Minibinder design against a Tol-pal system-associated acyl-CoA thioesterase

The starting design is a 64-residue minibinder modelled along an exposed strand of a Tol-pal system-associated acyl-CoA thioesterase from Alphaproteobacteria. All structures and outcomes here are computed, with each verdict drawn from a predicted interface and none from an experiment.

Target sequence: MAESLAGELVGNGHRLFQRVYYEDTDFSGVVYHARYLHFLERGRTDYLRCLGINQSELANASEGKGLAFVVYHMDIGFRGAARMDDVIEILTEPKRATGVRFVLDQTIRSGDRMLIKATVTVAIVDRQGRLTRLPEDVAARFGL

Starting design: GVRFRIEEVKDYATGTAEFFVEAEFSDGRVQDTSARLDDYSKPFRIHIYIDDDGKLKAEIEDLN

Structure prediction before any mutation:
Amino acid sequence: MAESLAGELVGNGHRLFQRVYYEDTDFSGVVYHARYLHFLERGRTDYLRCLGINQSELANASEGKGLAFVVYHMDIGFRGAARMDDVIEILTEPKRATGVRFVLDQTIRSGDRMLIKATVTVAIVDRQGRLTRLPEDVAARFGL
Amino acid sequence: GVRFRIEEVKDYATGTAEFFVEAEFSDGRVQDTSARLDDYSKPFRIHIYIDDDGKLKAEIEDLN
């Protein structure tokens, strides 16, 4: 079944489907653990896109100070493996916002099999890399 | 922002893996680190973060 390019909002989170290709797999035919970081990043990026938050536009804010989402911490549990031609489901859900941090829960499934369970902490930084508070209009889009 | 890039090298004879993690900062700085996985066939968790001193860390923990 074809899915939209950017996935779709579900509940207070987001769902993105991706197909595994040969280039994602190792000699034994399973997806490299490292490739899941790319899948998780796509899930986060398209979640923001579906919320109307364009990271390239945020970086080019007219205020003279670019802002960027950065990953502050990743806790990634690897519980199973995908193989060539599997279709994986990437779920991204907002968990909480605490000051300058925003916590997202992400899962990756292949059918009913849980492959990845992750918690990712992101923050907003200015051009000097210093943590700054998430803008109120951006924070409101997450419903937190 | 920071872009994390990870490479994984498996040793099929021993069932181990080495993860090479690289962080590329928006100002062009690059840091790298590595973490060893003793058994890539079992569930595990990896923590990748930038500590308070700005240093890239990668830590692996078995899940059961």
């Amino acid at each position: 079944m074809a899915e939209s390019l950017a996935g779709e909002l579900v509940g207070n989170g987001h769902r993105l489907f991706q197909r595994v290709y040969y280039e994602d797999t190792d000699f034994s035919g399973v997806v490299y653990h490292a490739r899941y970081l790319h899948f998780l990043e796509r899930g986060r990026t398209d979640y923001l896109r579906c919320l109307g938050i364009n990271q390239s536009e945020l970086a080019n804010a007219s205020e003279g100070k670019g802002l960027a989402f950065v990953v502050y911490h990743m806790d990634i549990g690897f519980r199973g493996a995908a193989r060539m031609d599997d279709v994986i489901e990437i779920l991204t859900e907002p968990k909480r916002a605490t000051g300058v941090r925003f916590v997202l829960d992400q899962t990756i499934r292949s059918g009913d099999r849980m492959l990845i369970k992750a918690t990712v902490t992101v923050a907003i930084v200015d051009r000097q890399g210093r943590l700054t508070r998430l803008p109120e209009d951006v924070a409101a889009r997450f419903g937190l | 922002g920071v872009r994390f890039r990870i490479e994984e090298v498996k040793d099929y004879a021993t069932g181990t893996a080495e993860f090479f993690v690289e962080a590329e900062f928006s100002d062009g700085r690059v840091q790298d680190t590595s973490a060893r996985l003793d058994d890539y066939s079992k569930p595990f968790r990896i923590h990748i973060y930038i500590d308070d001193d700005g240093k890239l860390k990668a830590e692996i923990e078995d899940l059961n």

The binder's fourth strand pairs with the target's strand, with backbone hydrogen bonds from binder F44, I46 and I48 to target F78, I76 and M74, respectively. On the binder's first strand, F4 lies against target V71 and M74, I6 meets the target helix at A34 and L37, and E8 hydrogen-bonds to the start of that helix. Binder K10 and Y12 reach a target loop at D26 and F27.

Each step makes a substitution in the binder and is compared with the reference, the best design so far, which is initially the starting design.

Step 1. I48E ranks worse. The isoleucine, on the fourth strand, pairs with the backbone of target M74 and rests against that residue. With glutamate, the model cannot place the binder reliably. A charge probably fits poorly beside the nonpolar methionine, so I48 stays.

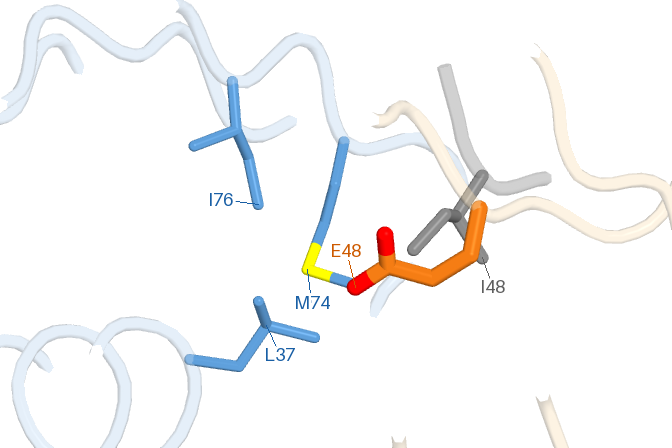
I48E laid onto the earlier design's pose near target L37, M74 and I76, with the old side chain in gray, the new one in orange and target residues in blue. Each close-up shows one of several predicted models, with close polar atoms joined by dashes; the text goes by what most predictions agree on, which may be fewer bonds.

Step 2. F19I is predicted to be harmless. The phenylalanine, on the second strand, leans on target H33, while the smaller isoleucine makes no consistent contact with the target. This meeting of rings appears dispensable, but removing it gains nothing and the reference is unchanged.

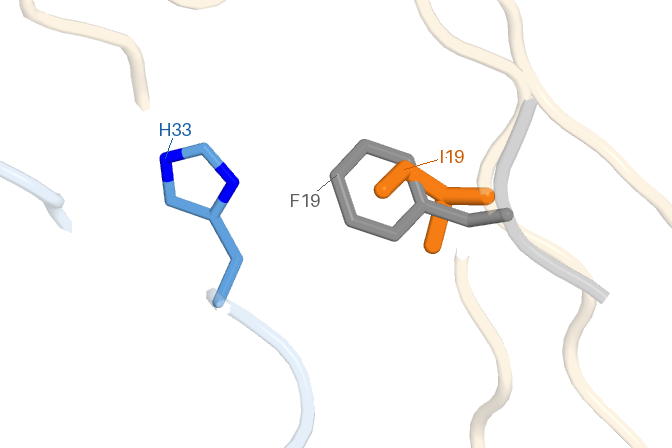
F19I beside target H33.

Step 3. With E7D, the design ranks level with the reference. Neither acidic side chain at this first-strand position holds a contact with the target, which may be why its length matters little. Binder Y12 picks up a contact with target D26, to no evident benefit, and E7 is retained.

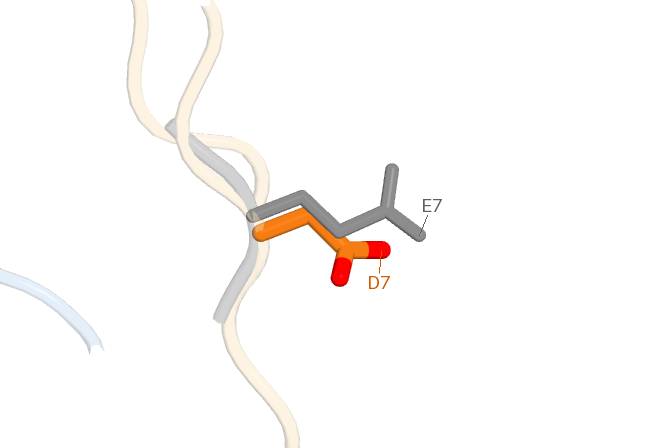
E7D, with no target residue close enough to be drawn.

Step 4. F44Y is predicted to be harmful. The phenylalanine, on the fourth strand, sits against target H33 and F78 and shares a backbone hydrogen bond with F78. The tyrosine variant has no dependable binding pose. Since the only addition is a hydroxyl, the site may lack either room or a hydrogen-bond partner for it. F44 remains.

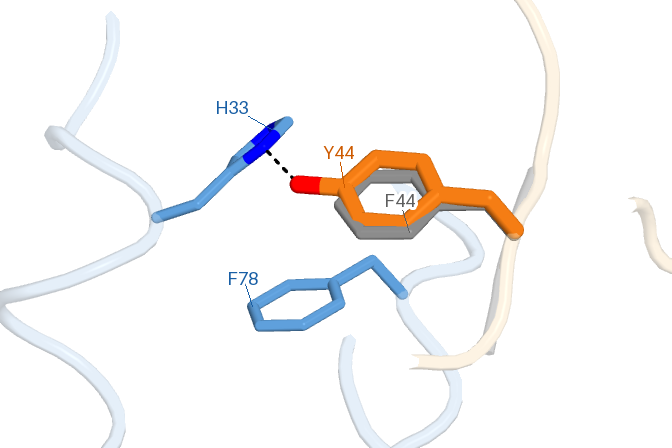
F44Y with target H33 and F78.

Step 5. L63M leaves the ranking about where it was. The leucine, in a loop near the binder's C terminus, touches target R79. The longer, flexible methionine touches both R79 and G77, and binder Y12 gains a contact with target D26. The extra contact seems to count for little, and the substitution is not kept.

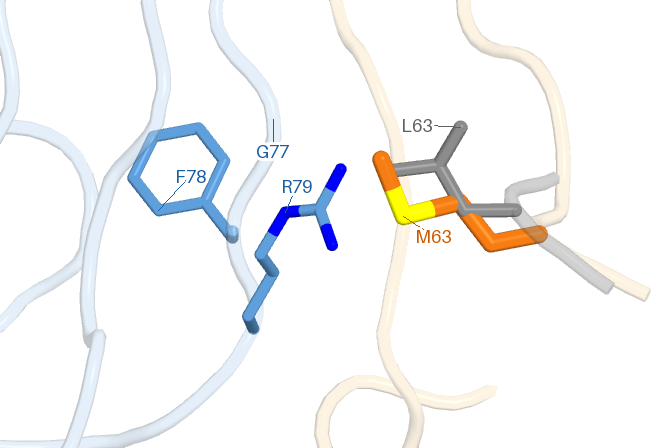
L63M near target G77, F78 and R79.

Step 6. At the same position, L63N is also predicted to be harmless. The polar asparagine gives up the contact with target R79, and binder R45 no longer nestles against target D75. Neither loss appears costly, and the reference stands.

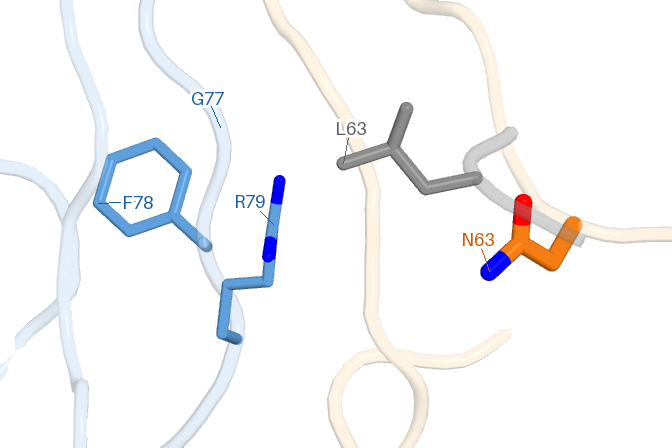
L63N near target G77, F78 and R79.

Step 7. K10R ranks neither higher nor lower. The first-strand lysine forms a salt bridge with target D26. Arginine preserves it, while its broad guanidinium-tipped side chain also meets target Y32 and hydrogen-bonds to target H33. Binder I46 meanwhile loses touch with target F78. The changes may offset one another or simply be minor, and K10 stays.

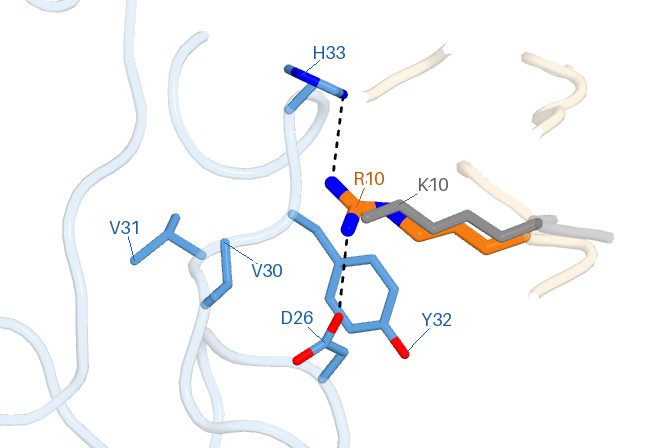
K10R with target D26, V30, V31, Y32 and H33.

Step 8. For Y12M, the prediction is no real change. Tyrosine and methionine both lie against target F27 from this binder loop. A flexible nonpolar chain apparently serves as well as an aromatic ring here. The reference keeps Y12.

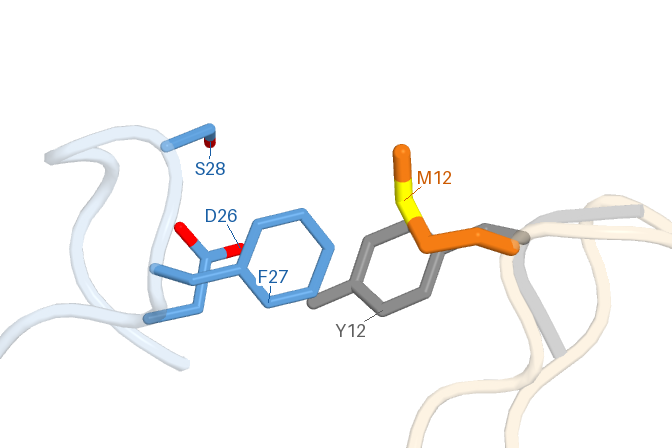
Y12M near target D26, F27 and S28.

Step 9. I46D ranks lower. The isoleucine, within the paired fourth strand, hydrogen-bonds through its backbone to target I76 and presses against target F78. With aspartate, the position of the binder becomes uncertain. A short, charged side chain likely makes a poor neighbour for the aromatic ring, and aspartate also tends to disfavor strands. The substitution is dropped.

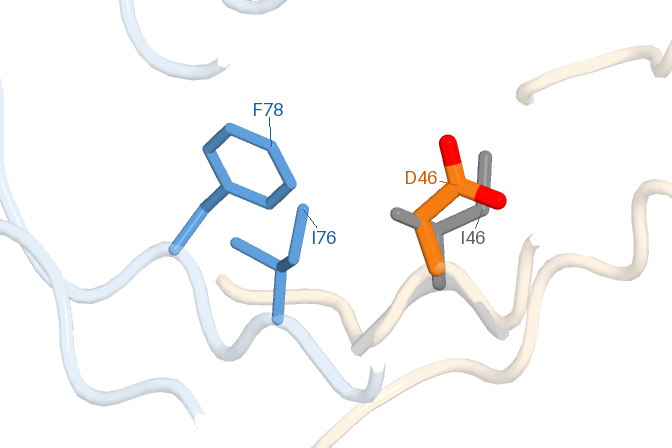
I46D with target I76 and F78.

Step 10. K10V ranks about the same as the reference. Valine loses the salt bridge with target D26 and has no lasting target contact, while binder Y12 gains a hydrogen bond to D26. Since lysine, arginine and valine fare alike, a positive charge here seems optional. K10 is retained.

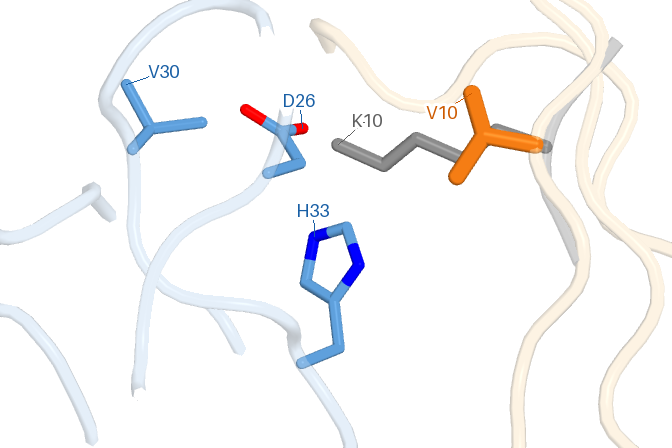
K10V near target D26, V30 and H33.

Step 11. L63A makes no appreciable difference to the ranking. Like asparagine, alanine loses the contact with target R79, and binder R45 again loses its close fit against target D75. Long, small and polar side chains are all tolerated at position 63, suggesting that it contributes little. L63 stays.

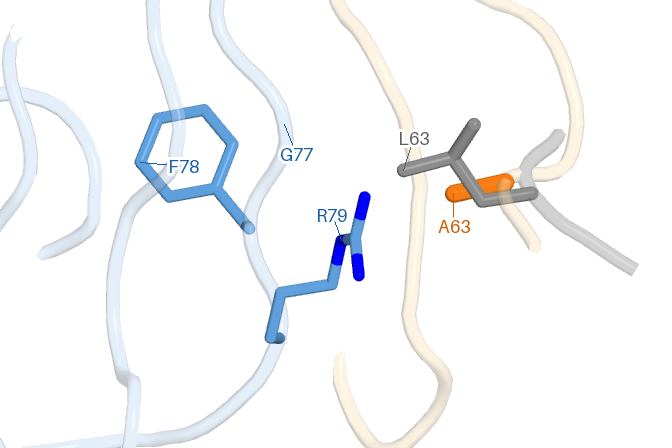
L63A near target G77, F78 and R79.

Step 12. E8L ranks worse than the reference. The first-strand glutamate lies against target Y32 and H33 and hydrogen-bonds to the H33 side chain and the backbone of H33 and A34. A carboxylate suits the start of a helix, where backbone NH groups lack partners. Leucine cannot accept those bonds, which plausibly explains why the model finds no convincing placement for the variant. E8 remains.

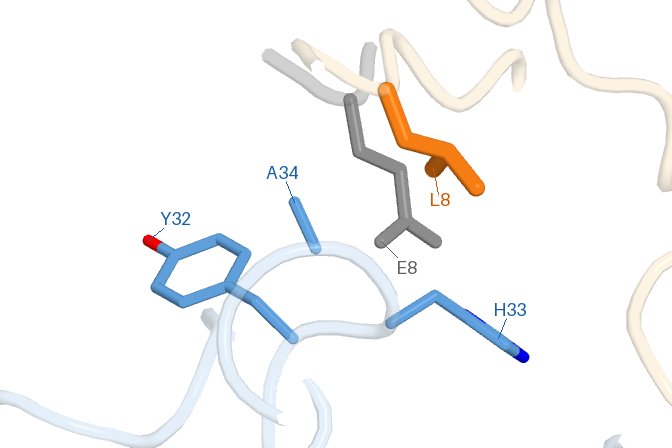
E8L with target Y32, H33 and A34.

Step 13. I46L is predicted to be helpful. Leucine makes the same backbone hydrogen bond to target I76 and the same contact with target F78 as isoleucine, so the contacts alone do not explain the gain. Together with the aspartate result, it suggests that the site prefers a nonpolar side chain and is sensitive to its branching. This design becomes the reference.

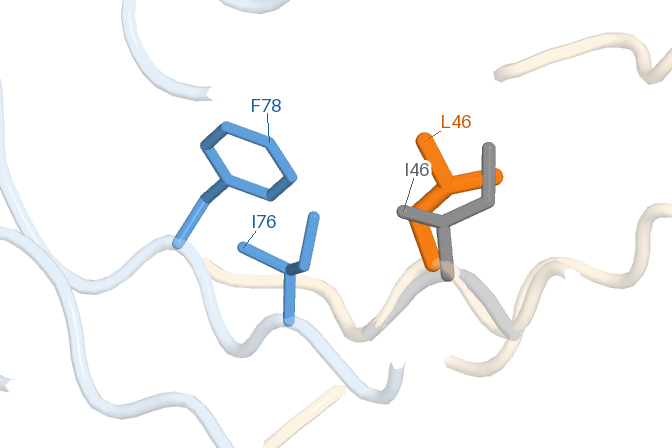
I46L with target I76 and F78.

Step 14. R45I, made on the I46L design, ranks far better. In that reference, the fourth-strand arginine lies against target D75 and forms a salt bridge with it. Isoleucine gives up the bridge but covers both D75 and G77. Binder H47 also loses its contact and hydrogen bond with target H73 and hydrogen-bonds to D75 instead. A compact, strand-favoring side chain may fit well over the glycine and steady the pairing, while H47 gives D75 a polar partner. The new reference carries I46L+R45I.

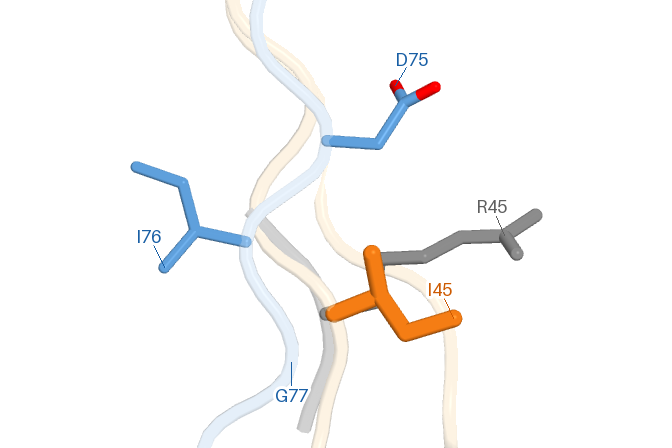
R45I with target D75, I76 and G77.

Step 15. R3K is predicted to be harmless. In this comparison, neither arginine nor lysine at this first-strand position engages the target consistently, and the positive charge is conserved. The reference keeps R3.

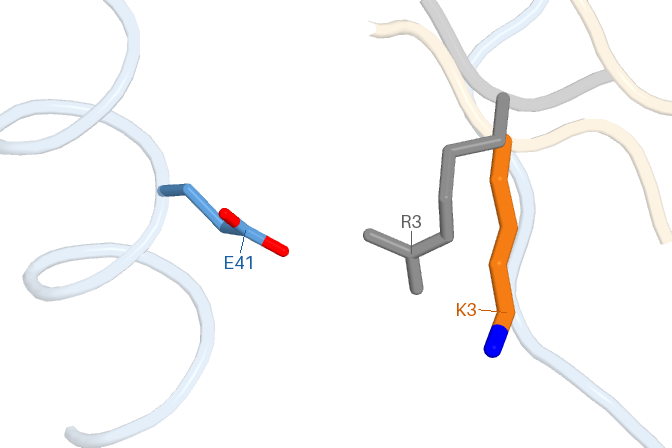
R3K near target E41.

Step 16. S26L ranks higher. The serine, in a binder loop, only grazes target G129, whereas leucine reaches target V125. The larger nonpolar side chain probably extends the interface onto a hydrophobic spot that serine leaves uncovered. The substitution is carried forward.

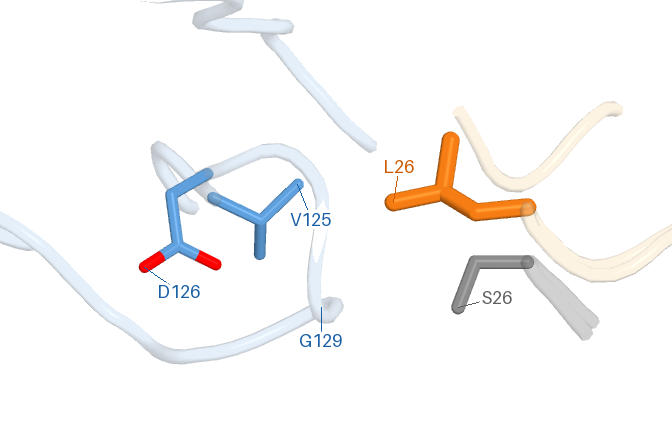
S26L with target V125, D126 and G129.

The best design overall is R45I+I46L+S26L, which ranks far better than the start and has a confidently predicted interface. Its model also shows binder I50 pairing with the backbone of target Y72, and binder R3 forming a salt bridge with target E41, though no step establishes the value of either contact.

Final design: GVRFRIEEVKDYATGTAEFFVEAEFLDGRVQDTSARLDDYSKPFILHIYIDDDGKLKAEIEDLN

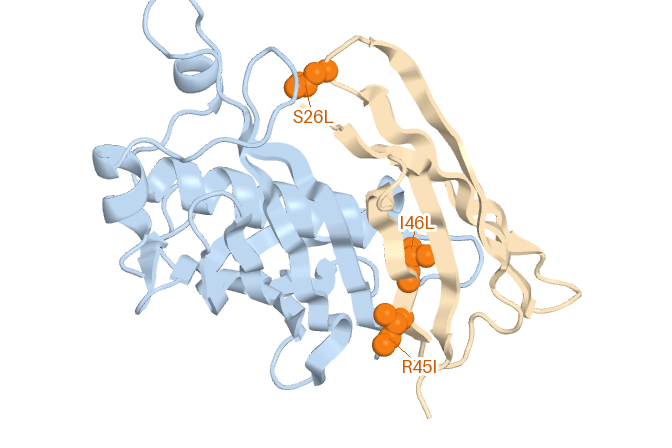
The whole final complex, with the target in pale blue, the binder in pale orange and the side chains that differ from the start as orange spheres.

The predictions favor a binder that pairs a strand with target residues 72 to 78 and lines that strand with well-fitting nonpolar side chains. On the binder, that means phenylalanine at 44 against target H33 and F78, leucine at 46 against target F78, and isoleucine at 48 against target M74. Isoleucine at binder position 45, over target D75 and G77, gives the largest predicted gain despite replacing a salt bridge.

Away from that strand, the predictions favor glutamate at binder position 8 to hydrogen-bond with the start of the target helix, and leucine at binder position 26 to reach target V125. Binder positions 3, 7, 10, 12, 19 and 63 tolerate the substitutions tried without improving, even when contacts are added. The changes to avoid, by these predictions, are an acidic side chain at binder position 46 or 48, a hydroxyl on the ring at 44, and a nonpolar replacement for E8.